Q: The target is a bacterial DUF1287 domain-containing protein: MKIKFILFFAFFTYFYSLQAQENKLSFAALELTKNKVTYDPSYFSIPYPKGDVPKGKGVCTDVIIRAYRKLGIDLQQEVHEDMKANFSLYPKIWGLKRTDTNIDHRRVPNLMTFFKRKGTVKKITLNPNNYLPGDIVCWSLEGGLTHIGIVSSKKSPTNNKRYLIVHNIGLGQVLEDCLFNFKIIGHYRYMTNIGIMTK

The starting nanobody, numbered sequentially like the target, is: QVQLQESGGGVVGPGGSLRLACAFSGRTSGIKTAAWFRQTPGEERDFVAAILTRYGSTSYGDFVEGRFTITRDNAKNTVNLQMNFLKPEDTADYYCAASENFTAREKYDYWGQGTQVTVSS

This is the structural model for those sequences.
């Protein structure tokens, strides 16, 4: 009796902890909207690992990178290591023959490949109920540009079925009702297991 | 090369509303960001709102607190600021600005001459 109850309680607390981690990414993203950031697509030389572009600057991918950094996850390092070991599986759009720790994690197509390889690919639908806090969404913009953002826990004031997005499309790190404003080309969830009781 | 002209300023009581318009003329195709700023005499300009001309994404100054809405009117080639629930501290000269770069709060290339908003009790 007590042993079965303890095992059941431990399983429930582990499952609850996984749900809390998903909310933590949404919370981390919302905290970023308090920071003044100027959109700056310039190339920067940054430290490795744990490098960041100048604090007051960034592009759309830096929202994702900085949100995960608040959770102790260094996407610069994780993307670099996976891309170095699996370079042929990553997009060849830029004609490069080797990784670049300054920018590879800051390119949307590379993040999409990384999340497809290491995370969970979720459905791309027109149903707002399929997009939950802590999900990562990628869009195609006009002119063939790509964009990325984080689904927050804040509901749209005009549609209670839809969550607001944290992103930087040019005006800094903002919270906006824009989930379906552009064609969605990617939908991901990426979390490391917390308190792993695996096997 | 780009000219900006504000209109819609005036006098209103507390709690009232005004709608400002900024008309764009000249070579406007390179403009990526439009904004409203405000300034009281002797103070630095304060950021009110910005909008991306292509994507329509918006950003607001903290003091706005949901009271103002920036919009774009493609038919009239204007950027508008709807101001609701106006307070005496909203009294200022309001300036339209535009940039050829992505920016929210700084380094605007073009400025209008301003329109006065007065909120008097």
């Amino acid at each position: 009796m007590k042993i079965k109850f303890i095992l059941f309680f431990a399983f429930f607390t582990y499952f609850y902890s996984l749900q809390a981690q998903e909310n933590k990414l949404s919370f981390a993203a919302l905290e970023l909207t308090k920071n003044k950031v100027t959109y700056d697509p310039s190339y920067f030389s940054i430290p490795y690992p744990k490098g960041d572009v100048p604090k007051g600057k960034g592009v759309c991918t830096d929202v994702i990178i900085r949100a995960y950094r608040k959770l102790g996850i260094d996407l610069q390092q994780e993307v670099h290591e996976d891309m170095k070991a699996n370079f042929s599986l990553y997009p060849k759009i830029w004609g490069l023959k080797r990784t670049d720790t300054n920018i590879d994690h800051r390119r949307v197509p590379n993040l999409m490949t990384f999340f497809k390889r290491k995370g969970t690919v979720k459905k791309i639908t027109l149903n707002p109920n399929n997009y939950l806090p802590g999900d990562i969404v990628c869009w195609s913009l006009e002119g063939g540009l790509t964009h990325i953002g984080i689904v927050s826990s804040k509901k749209s004031p005009t549609n209670n079925k839809r969550y607001l997005i944290v992103h930087n499309i040019g005006l800094g790190q903002v919270l906006e009702d824009c989930l379906f404003n552009f064609k969605i080309i990617g939908h991901y969830r990426y979390m490391t297991n917390i308190g792993i009781m695996t096997k | 090369q780009v000219q900006l002209q504000e209109s819609g300023g005036g006098v209103v009581g507390p709690g009232g509303s005004l709608r400002l318009a900024c008309a764009f003329s000249g070579r406007t195709s390179g403009i990526k960001t439009a904004a409203w700023f405000r300034q009281t005499p002797g103070e630095e300009r304060d950021f009110v709102a910005a909008i991306l001309t292509r994507y329509g994404s918006t950003s607001y100054g903290d003091f706005v607190e949901g009271r103002f809405t920036i919009t774009r009117d493609n038919a009239k080639n204007t950027v508008n600021l709807q101001m609701n629930f106006l307070k005496p501290e909203d009294t200022a000269d309001y300036y339209c600005a535009a940039s050829e770069n992505f920016t929210a709060r700084e380094k605007y290339d073009y400025w209008g001459q301003g329109t006065q908003v007065t909120v008097s009790s």

A: All structures and binding outcomes here are computed predictions, not measurements.

Q: Would one expect Ile51Val with Ser57Tyr, both in the binder's CDR2, to bind less well than the starting design?

A: Yes, weaker binding is expected. Ile51 only grazes target Leu171, while Ser57 hydrogen-bonds to Glu176 on a target strand. The variant has no reliable pose, so losing that bond is only a plausible explanation.

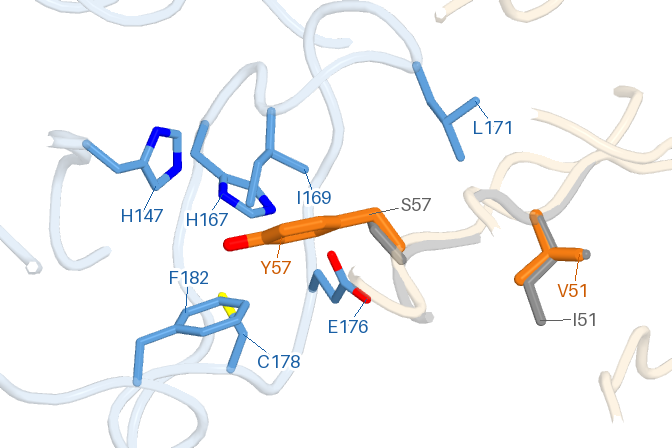
Ile51Val and Ser57Tyr are overlaid on the earlier pose, with old side chains gray, new ones orange and target residues, including Leu171 and Glu176, blue. These views use one predicted model apiece and draw its polar contacts as dashes; the description keeps to bonds found in a majority of the models.

Q: Say whether Ser57Tyr alone raises binding.

A: It doesn't; predicted binding falls sharply, and the complex cannot be modelled with confidence. Serine holds its hydroxyl close to the backbone, where it meets target Glu176. Tyrosine carries its own beyond a bulky ring, probably too far out for the same bond.

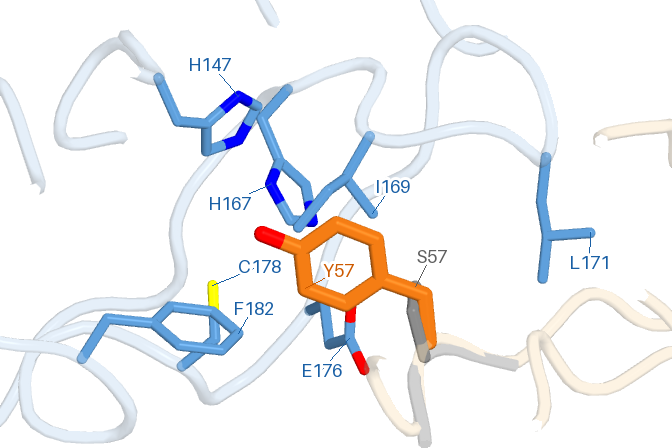
Ser57Tyr is overlaid on the earlier pose near target His167, Glu176 and Phe182.

Q: Should Leu52Asn in CDR2, with Phe102Trp and Glu106Thr in CDR3, go into affinity maturation?

A: No; together they are predicted to undermine binding badly. In the starting design, Leu52 rests against the target's Ile169, Gly170 and Leu171 loop, Phe102 meets target Tyr39 and Gly170, and Glu106 has no consistent partner. Two contact sites change at once and no dependable pose emerges, so the blame cannot be assigned.

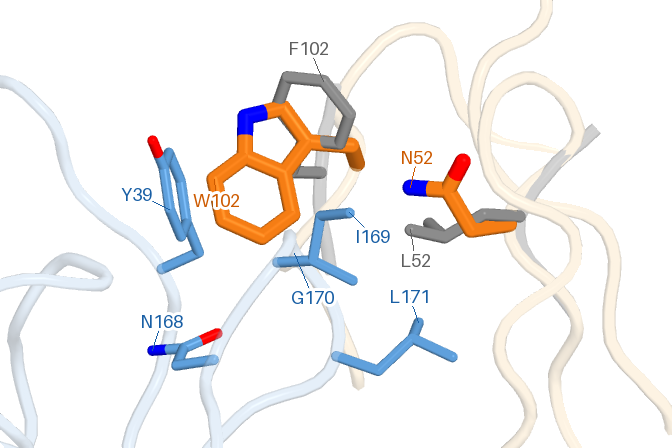
Leu52Asn and Phe102Trp are overlaid on the earlier pose beside target Tyr39, Gly170 and Leu171.

Q: Identify the impact of Arg54Leu, in CDR2, on binding strength.

A: Computed binding is about unchanged, so the starting design stays. Arg54 lies against target Glu142, forming a salt bridge and a hydrogen bond to its backbone, whereas leucine hardly reaches it. That pairing apparently adds little, perhaps because water competes for the charges.

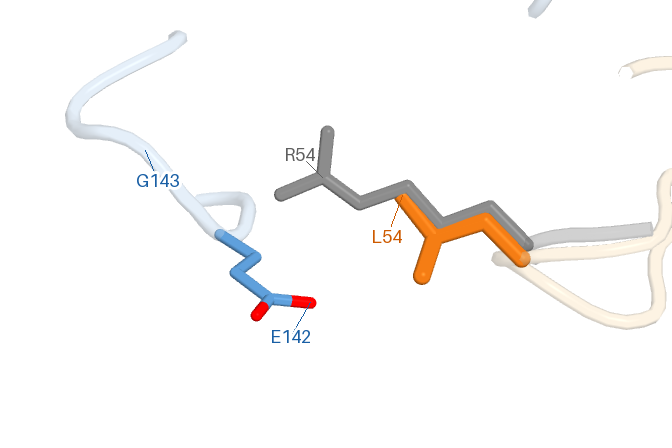
Arg54Leu is shown with target Glu142 and Gly143.

Q: Would one anticipate weaker binding from the neighbouring Tyr55Phe?

A: No; better binding is predicted, and this becomes the best design so far. Tyr55 sits against target Leu141, Ile169 and Phe182. Phenylalanine keeps those and adds Glu142 and Leu145, although binder Arg54 loses its hydrogen bond to the Glu142 backbone. This largely hydrophobic patch seems to prefer a ring with no hydroxyl to bury.

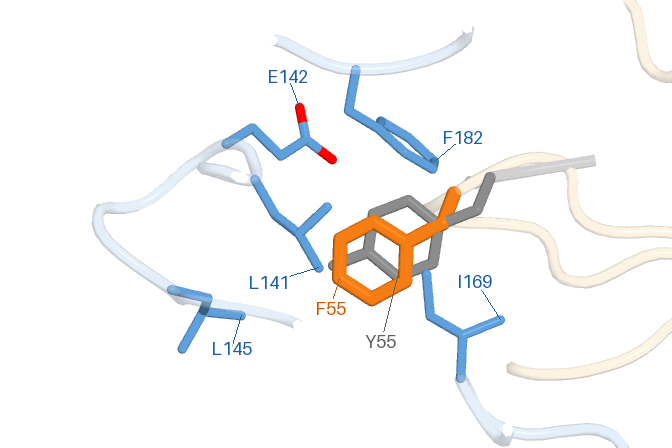
Tyr55Phe is shown among target Leu141, Glu142, Leu145, Ile169 and Phe182.

Q: With Phe55 carried forward, does Ser57Leu raise binding?

A: It doesn't; modelled binding drops steeply, with no trustworthy pose. Leucine is larger than serine and its side chain cannot hydrogen-bond to target Glu176, which suggests that hydrophobic bulk is a poor trade for that bond.

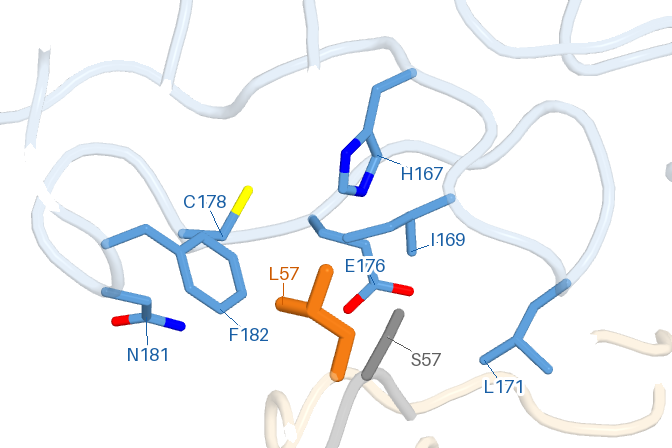
Ser57Leu is shown near target Ile169, Leu171 and Glu176.

Q: Are Leu52Ile and Phe55Ile worth taking forward together?

A: No; they are predicted to weaken binding greatly. Leu52 covers the target loop around Gly170, and Phe55 the adjacent hydrophobic patch. The variant's placement is uncertain, but both positions remain hydrophobic, so shape probably matters: isoleucine branches next to the backbone and lacks a flat ring.

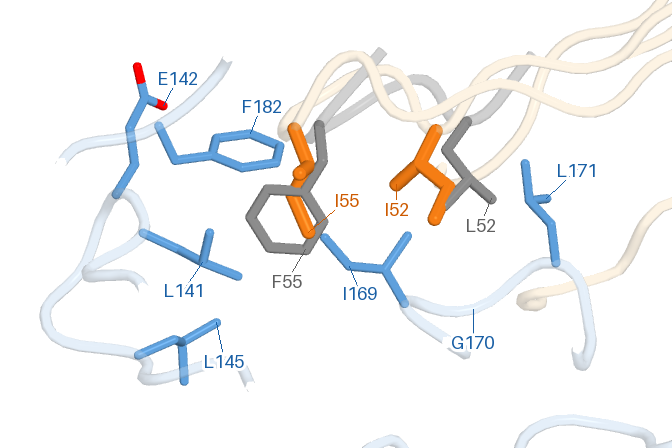
Leu52Ile and Phe55Ile are shown with target Leu141, Ile169, Leu171 and Phe182.

Q: What does Ser57Lys do to binding strength?

A: Predicted strength decreases severely, and no convincing pose is found. A positive charge might seem suited to target Glu176, but lysine's long chain probably cannot fit where serine makes its bond. As with tyrosine and leucine, size is a likely obstacle.

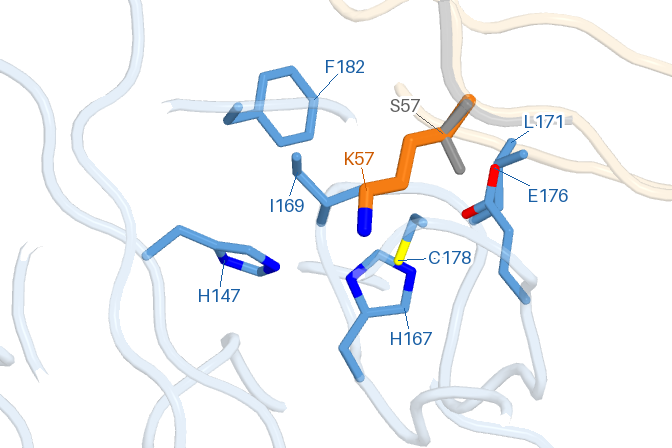
Ser57Lys is overlaid on the earlier pose near target His147, His167 and Glu176.

Q: Would one expect Thr58Ile in CDR2 with Phe102Met to bind less well than the best design so far?

A: No, comparable binding is expected, and neither is kept. Binder residue 58 hydrogen-bonds to target Glu176 through its backbone, which isoleucine does too. Methionine takes over phenylalanine's contacts with target Tyr39 and Gly170, suggesting that position 102 needs no aromatic ring.

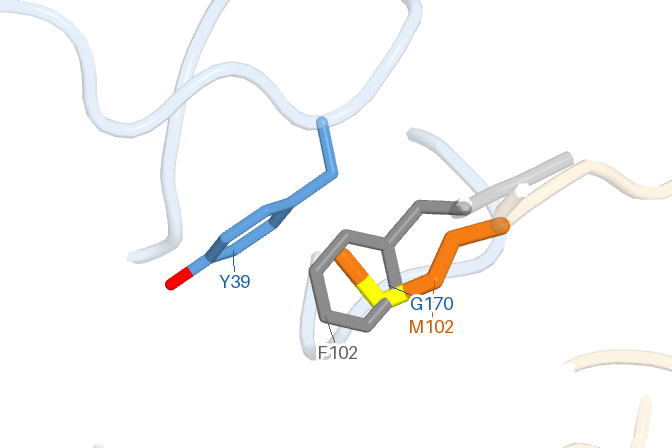
Phe102Met is shown with target Tyr39 and Gly170.

Q: Say whether Ile31Leu in CDR1, with Phe102Leu and Arg105Gln in CDR3, raises binding.

A: It does in the prediction, and all three join Phe55 in the best design so far. Leu102 touches target Tyr39 and Gly170 just as phenylalanine does, while binder residues 31 and 105 make no persistent contact before or after. The contacts don't explain the gain or single out a substitution.

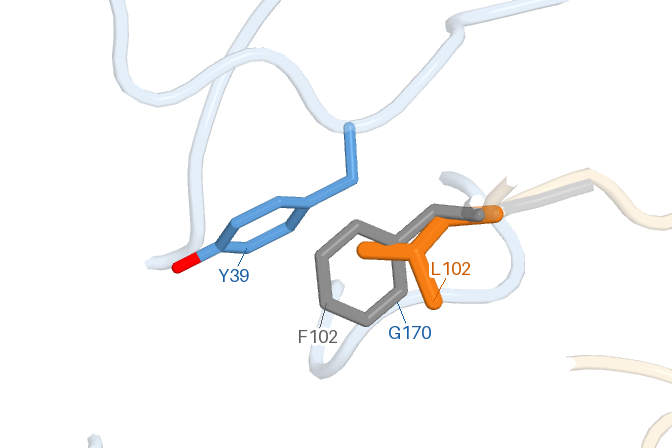
Phe102Leu is shown with target Tyr39 and Gly170.

Q: Should Thr33Glu in CDR1, with Leu102Gln and Ala104Thr in CDR3, go into affinity maturation?

A: No; the set is predicted to reduce binding. Binder Glu33 leans on target Leu171, which threonine only brushes. However, Gln102 keeps target Gly170 but loses Tyr39, and binder residue 104 leaves Leu171 for target Lys36, Val37 and Thr38. The new contacts may not repay the lost hydrophobic ones.

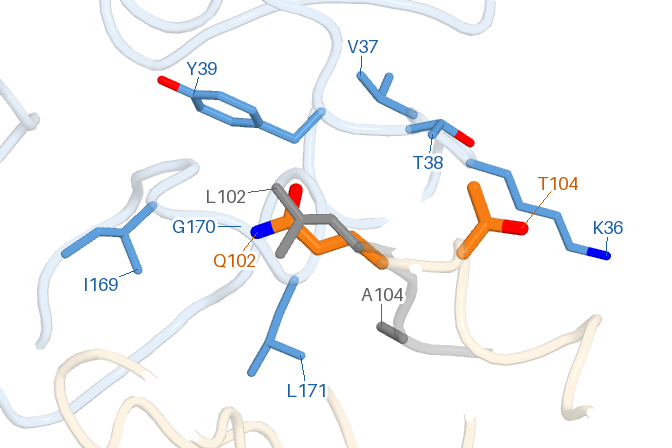
Leu102Gln and Ala104Thr are shown with target Lys36 to Tyr39 and Ile169 to Leu171.

Q: Identify the impact of the binder substitutions Thr33Arg and Phe55Ser.

A: Computed binding strength decreases greatly, leaving the pose unresolved. Serine removes the ring that lies against target Leu141, Glu142, Ile169 and Phe182, while arginine brings bulk and charge near target Leu171. Either could be responsible.

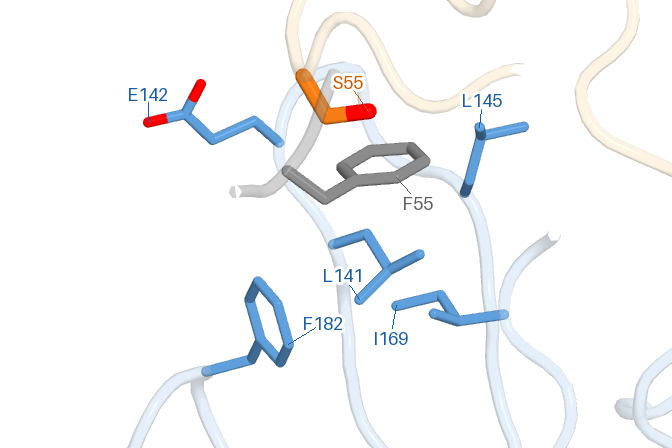
Phe55Ser is shown with target Leu141, Ile169 and Phe182.

Q: Would one anticipate weaker binding from Thr28Ile in CDR1?

A: No, similar binding is predicted, and the substitution is not retained. Neither side chain steadily engages the target. Elsewhere, binder Glu106 stops resting against target Lys36, at no evident cost.

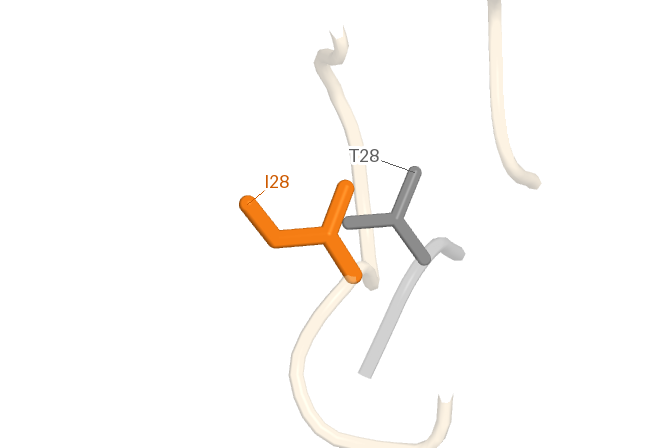
Thr28Ile is shown with no target residue close enough to draw.

Q: Do Arg54Gly and Thr58Arg together raise binding?

A: They don't; predicted binding is far lower, with no reliable pose. Beforehand, Arg54 forms a salt bridge with target Glu142 and the Thr58 backbone bonds to target Glu176. Earlier variants tolerate Leu54 and Ile58, so the trouble may be glycine loosening CDR2, or arginine's bulk and charge at 58.

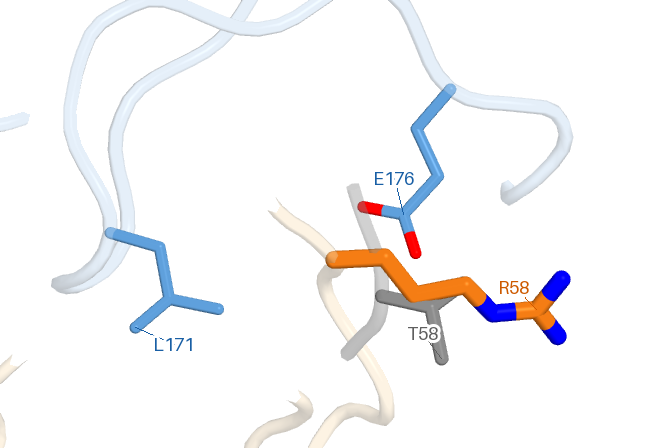
Thr58Arg is shown with target Leu171 and Glu176.

Q: Should Leu52Ser and Thr53Ser, both in CDR2, be taken forward?

A: Yes; they are predicted to boost binding greatly, and both enter the best design so far. Leu52 only lies against the target's Ile169 to Leu171 loop, whereas Ser52 hydrogen-bonds to the Gly170 backbone and still touches Leu171. Binder residue 53 has no lasting contact either way.

Binder Arg54 now rests on target Tyr39 and hydrogen-bonds to it and to the Ile169 backbone. Its salt bridge to target Glu142 disappears, as do binder Glu106's bridge to target Lys36 and binder Leu102's contact with Gly170. Smaller side chains may let CDR2 settle closer, though neither substitution is tested alone.

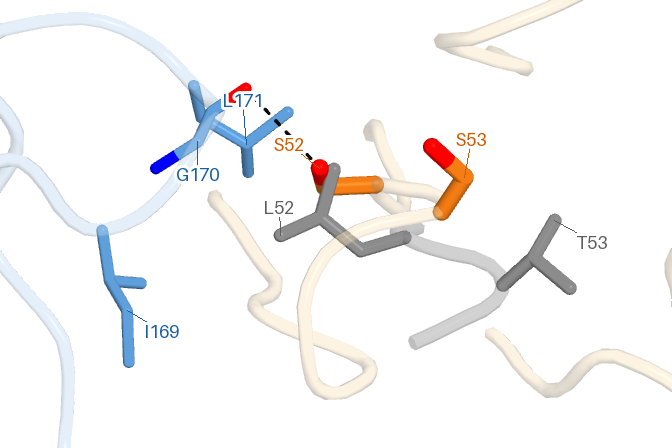
Leu52Ser and Thr53Ser are shown with target Ile169, Gly170 and Leu171.

Q: How do Ser57Pro, Thr58Gln and Leu102Ile affect binding strength?

A: Modelled strength falls sharply, and the variant cannot be placed confidently. Before the change, Ser57 touches target Leu171, both Ser57 and the Thr58 backbone bond to target Glu176, and Leu102 lies against target Tyr39, their backbones hydrogen-bonded. Proline removes the hydroxyl and constrains the backbone, making it a likely culprit, though the others may contribute.

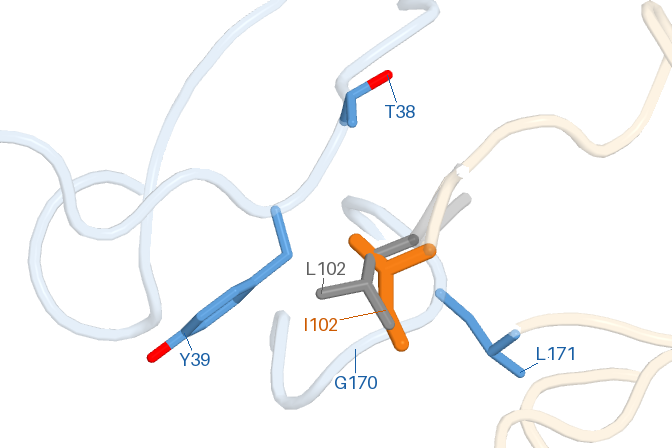
Leu102Ile is overlaid on the earlier pose near target Thr38, Tyr39, Gly170 and Leu171.

Q: Which design is best overall?

A: The one combining Ile31Leu, Leu52Ser, Thr53Ser, Tyr55Phe, Phe102Leu and Arg105Gln, which has a confidently modelled interface and far better predicted binding than the start: QVQLQESGGGVVGPGGSLRLACAFSGRTSGLKTAAWFRQTPGEERDFVAAISSRFGSTSYGDFVEGRFTITRDNAKNTVNLQMNFLKPEDTADYYCAASENLTAQEKYDYWGQGTQVTVSS

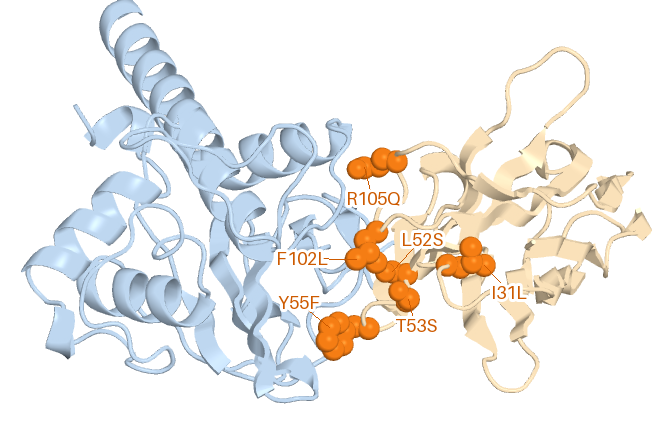
The whole final complex shows the target in pale blue and the binder in pale orange, with substituted side chains as orange spheres.

Q: What does this target want from a binder?

A: In CDR2, the predictions favor phenylalanine at 55 against target Leu141, Leu145, Ile169 and Phe182, and a small hydrogen-bonding serine at 57, which joins the backbone of 58 in holding target Glu176. They also favor serines at 52 and 53 as a pair, with Ser52 and Arg54 bonding to the target backbone at Gly170 and Ile169.

In CDR3, they favor a hydrophobic residue such as leucine at 102 against target Tyr39, with Ala104 on target Leu171. In the final model, binder Thr103 bonds to the backbone of target Val37, and Gln105 to that of target Thr33, Asn35, Val37 and Gln173, though their separate contributions are untested.

The predictions argue most clearly against larger side chains at binder position 57. Removing the ring at 55, or introducing Gly54, Pro57 or Gln102, also looks unfavorable, but that evidence comes only from combined substitutions.